# Minibinder substitutions against a bacterial LTD domain-containing protein

The target is an LTD domain-containing protein from bacteria.

Target sequence: MKFKRLPALVGLSFALFGFKGQASLLINEVDYDQPGSDTAEFIELFNAGNTSLDLFGYSLSLINGNSGAIYRSFDLPDLQLQAGAYFVLCGDSANVINCDLNVSPASNLIQNGAPDALALFFGASQIDSLSYEGSVAGFTEGSGAGLVDSATVAYLGLSRWPNGADSDSNNADFAQACITPGMANTDRTSGCTDPVVVPPIGVPEPAAWLLLGAGLVLLRGPRGRCLHEADGLRTTVGHEPKRRL

Starting binder: DDEEILRLLQPHLSPEDFAELRDIVDTSDSDEIFSAFLNATAMVKAQGKLSPEALKRITQAILARKAQKRAEAQ

Structure prediction before any mutation:
Amino acid sequence: MKFKRLPALVGLSFALFGFKGQASLLINEVDYDQPGSDTAEFIELFNAGNTSLDLFGYSLSLINGNSGAIYRSFDLPDLQLQAGAYFVLCGDSANVINCDLNVSPASNLIQNGAPDALALFFGASQIDSLSYEGSVAGFTEGSGAGLVDSATVAYLGLSRWPNGADSDSNNADFAQACITPGMANTDRTSGCTDPVVVPPIGVPEPAAWLLLGAGLVLLRGPRGRCLHEADGLRTTVGHEPKRRL
Amino acid sequence: DDEEILRLLQPHLSPEDFAELRDIVDTSDSDEIFSAFLNATAMVKAQGKLSPEALKRITQAILARKAQKRAEAQ
């Protein structure tokens, strides 16, 4: 029984997922509020484990904090997410770099509180959760008090610091910082840049844009062919790996 | 599959709540049905009446449903 909590890995005695508060797949960053219209919203997931993870069976749910009910839920595609890699779900991939799954609506995807929550499920089993602007019963780890995005400063969001930190306390693990969709979180809170700006390729700089420009931009995808996927391949539905079950 | 998930949830729901869930299953699209199953499961779990084994069975039934819907959609 306890070993079935390792979907792709057998023989390790610690739970890589299915254990709340210490799951290998984490909600790592969210940006739900922006100056003006909320047209660049995203949720970043992170494989904090040491093995690749099959995303099939996972879903991300958005919870209304007043009712406690899920108001949106999105299946993750049938993809392998490498250890230490990120998966970005966004409302509009024209406005969010490194978006792996573009969902609808393009604006006002994530309710702004107060309070509201996100939850990561495997089947019906809750793996991770985050409430913001307060606590939501059943979906808060510790407390969500004081976690607020920004309606007035562009390119700020809520992210775990240090990257992937998971102490089972939402307001201890998350803080405002510059957004880094698809990359490791930072503790920087000023000088944040527009994520849709493509950095200059000829300048060797921090790894974030280097990975995007050097052909390793595909760290997040199972095969990383997103640069070649312009159309026609049902990219938003998660190309079924040829190896189904 | 939808019938199996309903069957697994029924013992934990009031007759009124089960009737609402079945109406959603009968009248809604696949994504709305899935959300309703998650909402119902979360509500039952909050009541403290959902054993780890029952949650495992519901999870397995939901995974089977996802596999079937993916195969049908291409």

All structures and effects on binding are computed predictions, not measurements.

## 1. p.Lys56Glu

The starting binder is the first template, the best design so far. Its Lys56, in helix 4, makes no lasting target contact. What does reversing the charge do?

Result: Predicted binding is essentially unchanged, and the template stays. The binder shifts, but Glu56 also finds no steady partner.

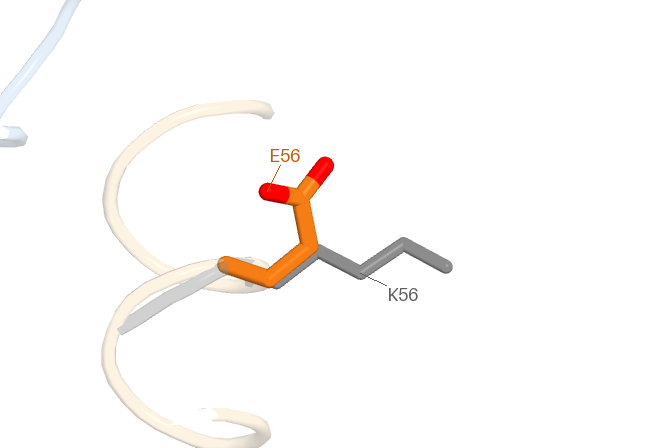
p.Lys56Glu, overlaid with the old side chain gray and the new orange; target residues, blue elsewhere, are too distant to appear. These views use one predicted model apiece and draw its polar contacts as dashes; the text goes by what most predictions agree on, which may be fewer bonds.

## 2. p.Lys66Thr

Binder Lys66, in helix 4, touches target Phe56, hydrogen-bonds to the Gly57 backbone and forms a salt bridge with Asp75. How does threonine compare?

Result: The candidate outperforms the template in silico and replaces it. Thr66 keeps only the Phe56 contact, while binder Ser35 gains a hydrogen bond to target Ser73. These contacts do not clearly explain the gain.

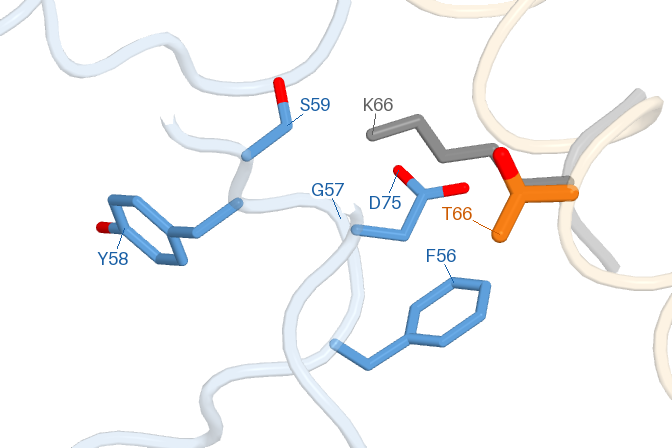
p.Lys66Thr beside target Phe56, Gly57 and Asp75.

## 3. p.Ser35Arg/p.Lys56Glu

Binder Ser35, in helix 3, hydrogen-bonds to target Ser73, while Lys56 has no steady partner. What happens when both change?

Result: Predicted binding is greatly improved, and both substitutions enter the template. Arg35 lies against target Ile70, Tyr71 and Arg72 and hydrogen-bonds to the Ile70 backbone. Its longer reach probably explains the gain, since Glu56 alone made little difference.

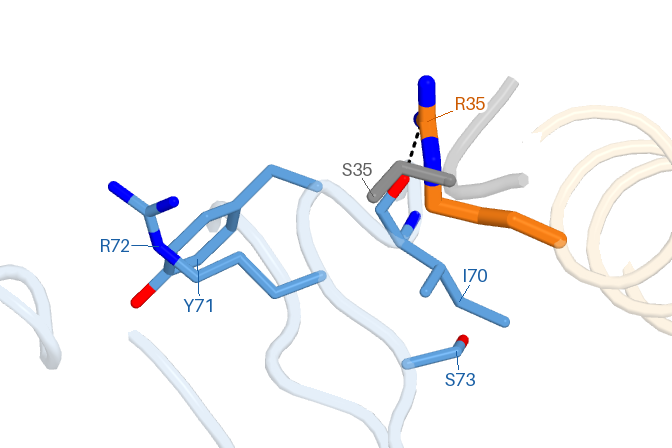
p.Ser35Arg with target Ile70, Tyr71, Arg72 and Ser73.

## 4. p.Thr59Glu/p.Thr66Met

Binder Thr59, in helix 4, touches target Phe122 and Gly123 and hydrogen-bonds to the Ala124 and Ser125 backbones and the Ser125 side chain. Thr66 touches target Phe56. How do longer side chains fare?

Result: The candidate comes out far behind in the prediction and is dropped. No reliable binding arrangement emerges. Glutamate may disrupt threonine's close hydrogen bonds, though Met66 could also contribute.

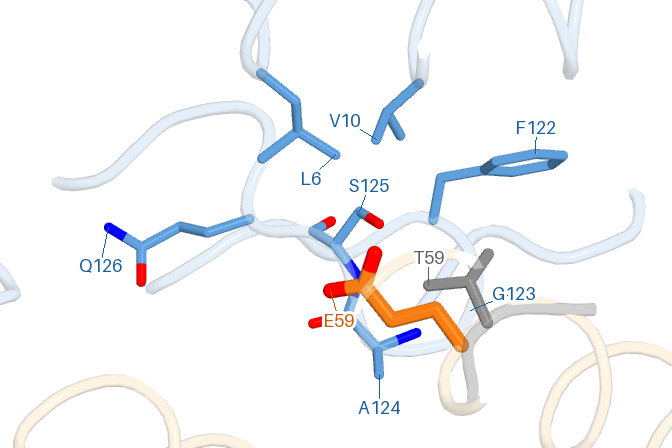
p.Thr59Glu, superimposed on the template's pose, near target Phe122, Ala124 and Ser125.

## 5. p.Leu38Ile/p.Glu56Lys

Binder Leu38, in helix 3, rests on target Ala124, and Glu56 lacks a stable contact. What follows from moving the branch point at 38 and restoring Lys56?

Result: The predicted effect is negative, so the template stands. Ile38 touches target Ile70, Phe121 and Ala124, and Lys56 remains unengaged. Despite the added contacts, branching nearer the backbone may suit this helix less well.

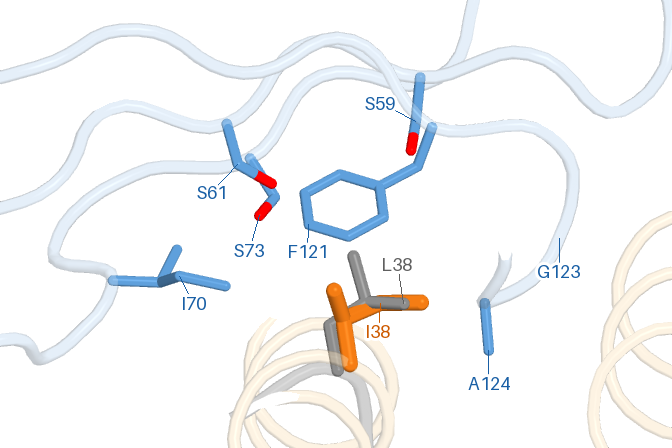
p.Leu38Ile among target Ile70, Phe121 and Ala124.

## 6. p.Glu56Leu/p.Thr66Trp

Binder Glu56 has no regular partner, while Thr66 meets target Phe56. What do two hydrophobic replacements do?

Result: Predicted binding is sharply reduced, and neither is kept. The binder cannot be placed with confidence. Tryptophan may be too bulky beside the target's Phe56 loop, but its effect is not isolated.

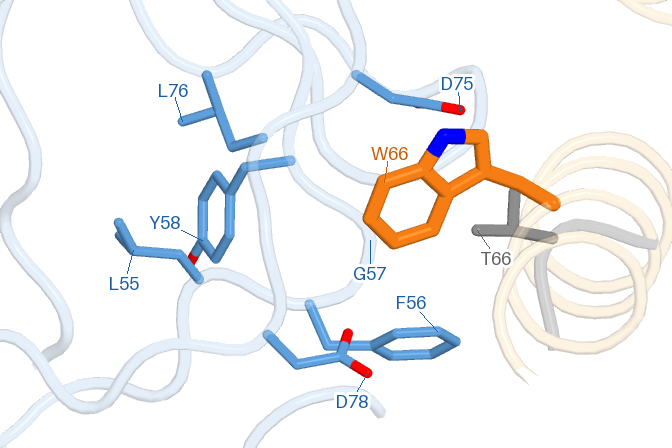
p.Thr66Trp, superimposed on the template's pose, near target Phe56, Gly57 and Asp75.

## 7. p.Arg35Lys/p.Thr41Ile

In helix 3, binder Arg35 spans target Ile70 to Arg72 and bonds to the Ile70 backbone, while Thr41 touches target Ala124. How do lysine and isoleucine compare?

Result: The candidate comes out about level in the prediction, leaving the template in place. Lys35 covers the same residues, bonding instead to the Tyr71 backbone, and Ile41 still touches Ala124. Binder Ile58 and Leu63 gain contacts, perhaps offsetting the loss of Leu38's contact and Thr59's bonds to target Ser125.

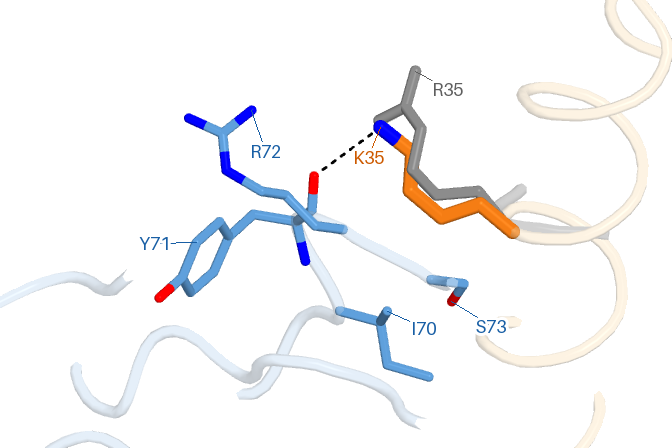
p.Arg35Lys alongside target Ile70, Tyr71 and Arg72.

## 8. p.Asn39Tyr/p.Gln60Val

Binder Asn39, in helix 3, touches target Ile70 and hydrogen-bonds to its backbone. Gln60, in helix 4, has no steady contact. What does replacing both do?

Result: The candidate underperforms markedly in silico and is set aside. In a shifted pose, Tyr39 touches target Phe3, Gly68, Ala69 and Ile70 without the backbone bond, and binder Arg70 loses its salt bridge to target Asp78. These polar losses may outweigh the added packing, although valine could also destabilize helix 4.

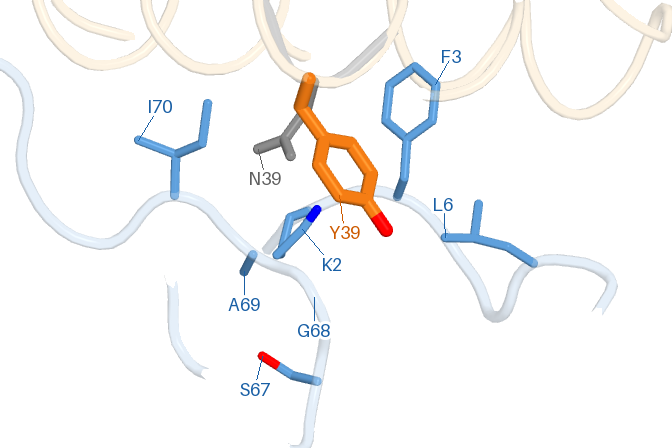
p.Asn39Tyr, with the binders overlaid, near target Phe3, Gly68, Ala69 and Ile70.

## 9. p.Thr59Val/p.Thr66Tyr

Binder Thr59 hydrogen-bonds to target Ala124 and Ser125, and Thr66 leans on target Phe56. What if they become valine and tyrosine?

Result: The predicted effect is strongly negative, and the template is retained. The model finds no dependable placement. Valine has threonine's shape without its hydroxyl, so lost hydrogen bonding is plausible, as is crowding by Tyr66.

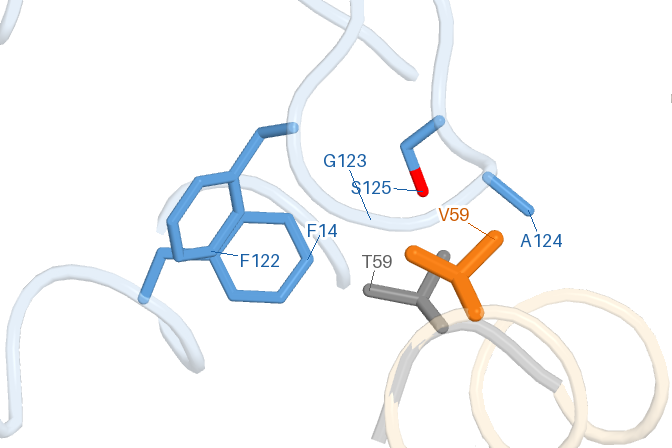
p.Thr59Val, superimposed on the template's pose, beside target Phe122 to Ser125.

## 10. p.Phe34Leu/p.Thr59Gln

Binder Phe34, in helix 3, covers target strand residues Ser59, Ser73 and Asp75, while Thr59 bonds to target Ala124 and Ser125. How do leucine and glutamine fare?

Result: This pair falls far behind in the prediction and is discarded. With no trustworthy pose, the cause is uncertain: leucine may cover the strands less well, or glutamine may be too long for threonine's site.

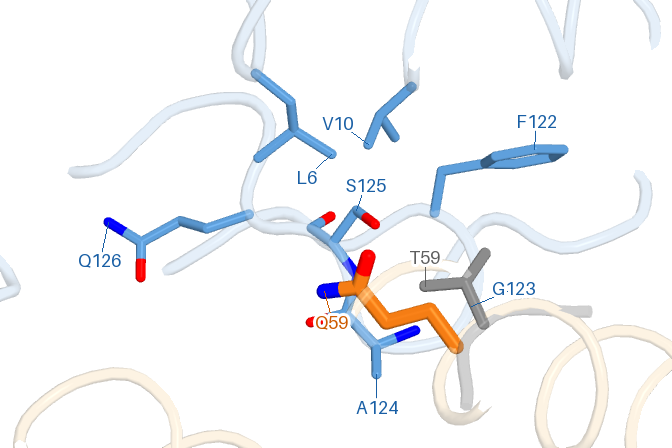
p.Thr59Gln, superimposed on the template's pose, beside target Phe122 to Gln126.

## 11. p.Arg35Ile/p.Thr66Lys

Binder Arg35 lies along target Ile70 to Arg72 with one backbone hydrogen bond, and Thr66 touches target Phe56. What does isoleucine do alongside the original Lys66?

Result: Predicted binding is improved, making this candidate the template. The pose shifts, with Ile35 against target Ile70, Arg72 and Ser73, and Leu38 reaching target Phe121. Lys66 touches target Phe56 and Gly57 and regains the Asp75 salt bridge. Since threonine was preferred earlier, the gain may come from Ile35's nonpolar packing or from the combination; neither is tested alone here.

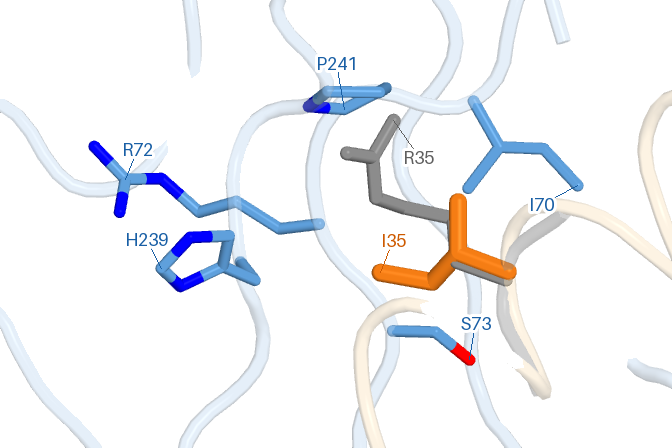
p.Arg35Ile, with the binders overlaid, near target Ile70, Arg72 and Ser73.

## 12. p.Glu56Asp

Binder Glu56 still has no lasting target contact. Does shortening it matter?

Result: The predicted effect is about neutral, so Glu56 stays. The pose moves, but Asp56 keeps the same charge and is equally unengaged.

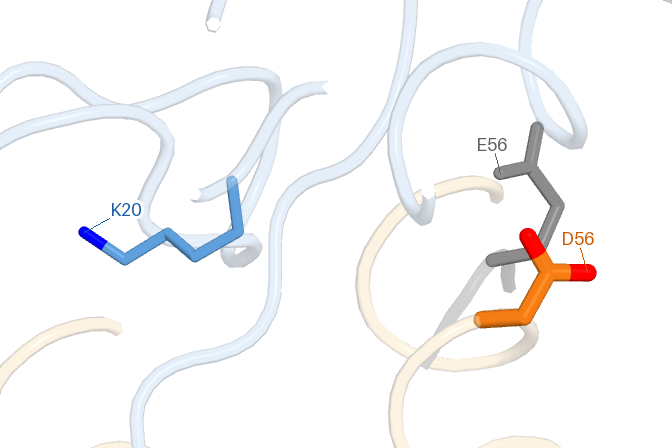
p.Glu56Asp with target Lys20.

## 13. p.Pro52Lys/p.Glu56Asp

Neither Pro52 nor Glu56, both in binder helix 4, holds a target contact. What happens when they change together?

Result: The candidate roughly matches the template in silico and is not adopted. The binder shifts and its Leu55 reaches target Ser125, but neither new residue finds a steady partner, which probably explains the tie.

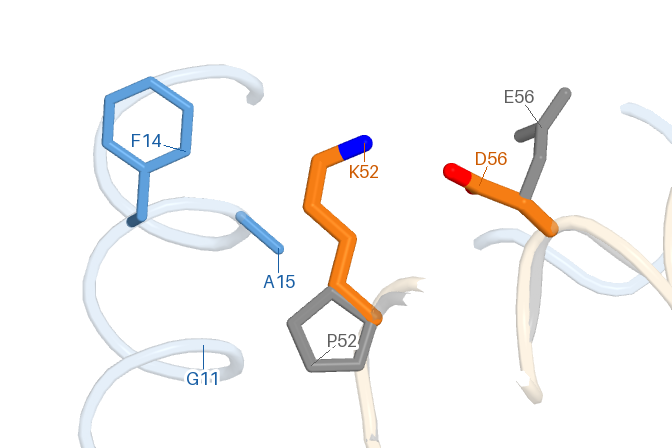
p.Pro52Lys/p.Glu56Asp, with the binders overlaid, near target Gly11, Phe14 and Ala15.

## 14. p.Arg70Met

Binder Arg70, in helix 4, touches target Phe56 and forms a salt bridge with Asp78. How does an uncharged side chain compare?

Result: Predicted binding is about the same, and the template keeps Arg70. Met70 touches both target residues in a shifted pose, suggesting that packing can stand in for this salt bridge.

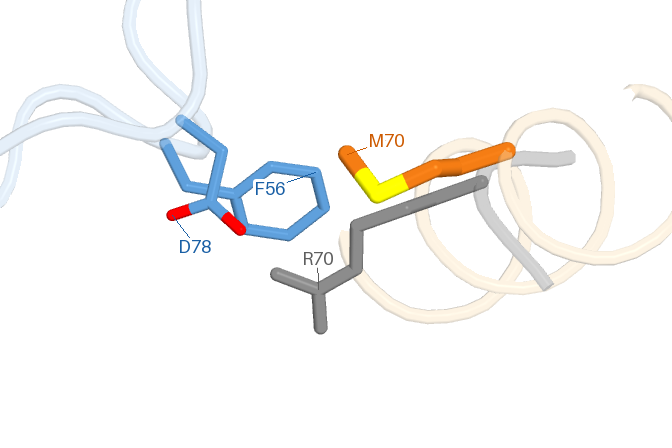
p.Arg70Met beside target Phe56 and Asp78.

## 15. p.Thr59Gln/p.Leu63Trp

Binder Thr59 touches target Phe122 and bonds to Ala124 and Ser125. One helical turn away, Leu63 contacts target Gly57, Phe122 and Gly123. What does enlarging both do?

Result: The candidate underperforms by a wide margin in silico and is dropped. Gln59 makes no steady contact, while Trp63 touches target Gly123 and Ala124. The binder shifts and loses contacts at Phe34, Thr41 and Leu55, suggesting that one or both larger residues unseat it.

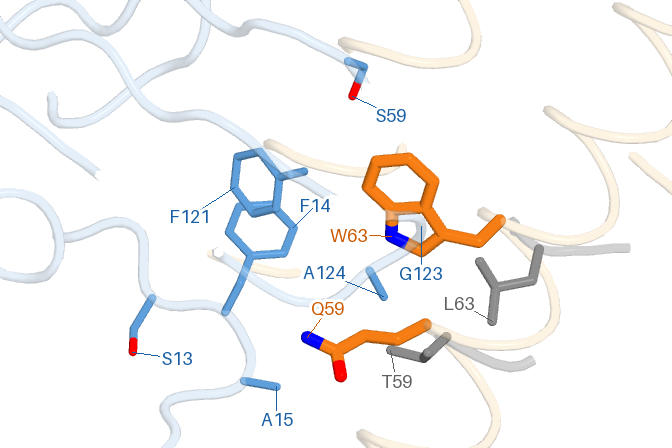
p.Thr59Gln/p.Leu63Trp, with the binders overlaid, near target Phe121, Gly123 and Ala124.

## The final design and what the predictions favor

Candidate 11 is the overall best, with a confidently modelled interface and predicted binding far above the start. Its net substitutions are p.Ser35Ile/p.Lys56Glu.

Final binder: DDEEILRLLQPHLSPEDFAELRDIVDTSDSDEIFIAFLNATAMVKAQGKLSPEALERITQAILARKAQKRAEAQ

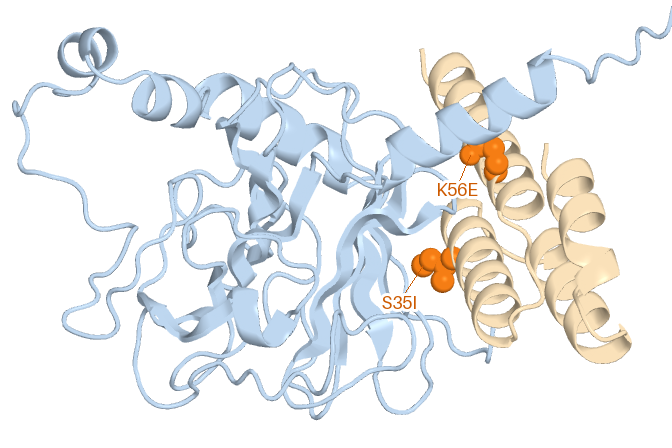
The final complex, with the target pale blue, the binder pale orange and side chains that differ from the start as orange spheres.

On binder helix 3, the predictions favor a side chain at 35 that reaches target Ile70 and Arg72: arginine or lysine serves, and isoleucine paired with Lys66 does best. They also favor keeping aromatic Phe34 over target Ser59, nonpolar Leu38 against target Ile70, Phe121 and Ala124, and Asn39 bonded to the target's Ile70 backbone.

On helix 4, they favor small, hydroxyl-bearing Thr59 at target Ala124 and Ser125, surrounded by the binder's aliphatic Leu55, Ile62 and Leu63. Near target Phe56, binder position 66 accepts lysine or threonine, and position 70 arginine or methionine. Binder position 56 tolerates either charge.

The predictions argue against replacing Thr59, and against Leu34, Ile38, Tyr39, Trp63, or methionine and large aromatics at binder position 66. Each appears only alongside another substitution, so its individual cost remains an inference.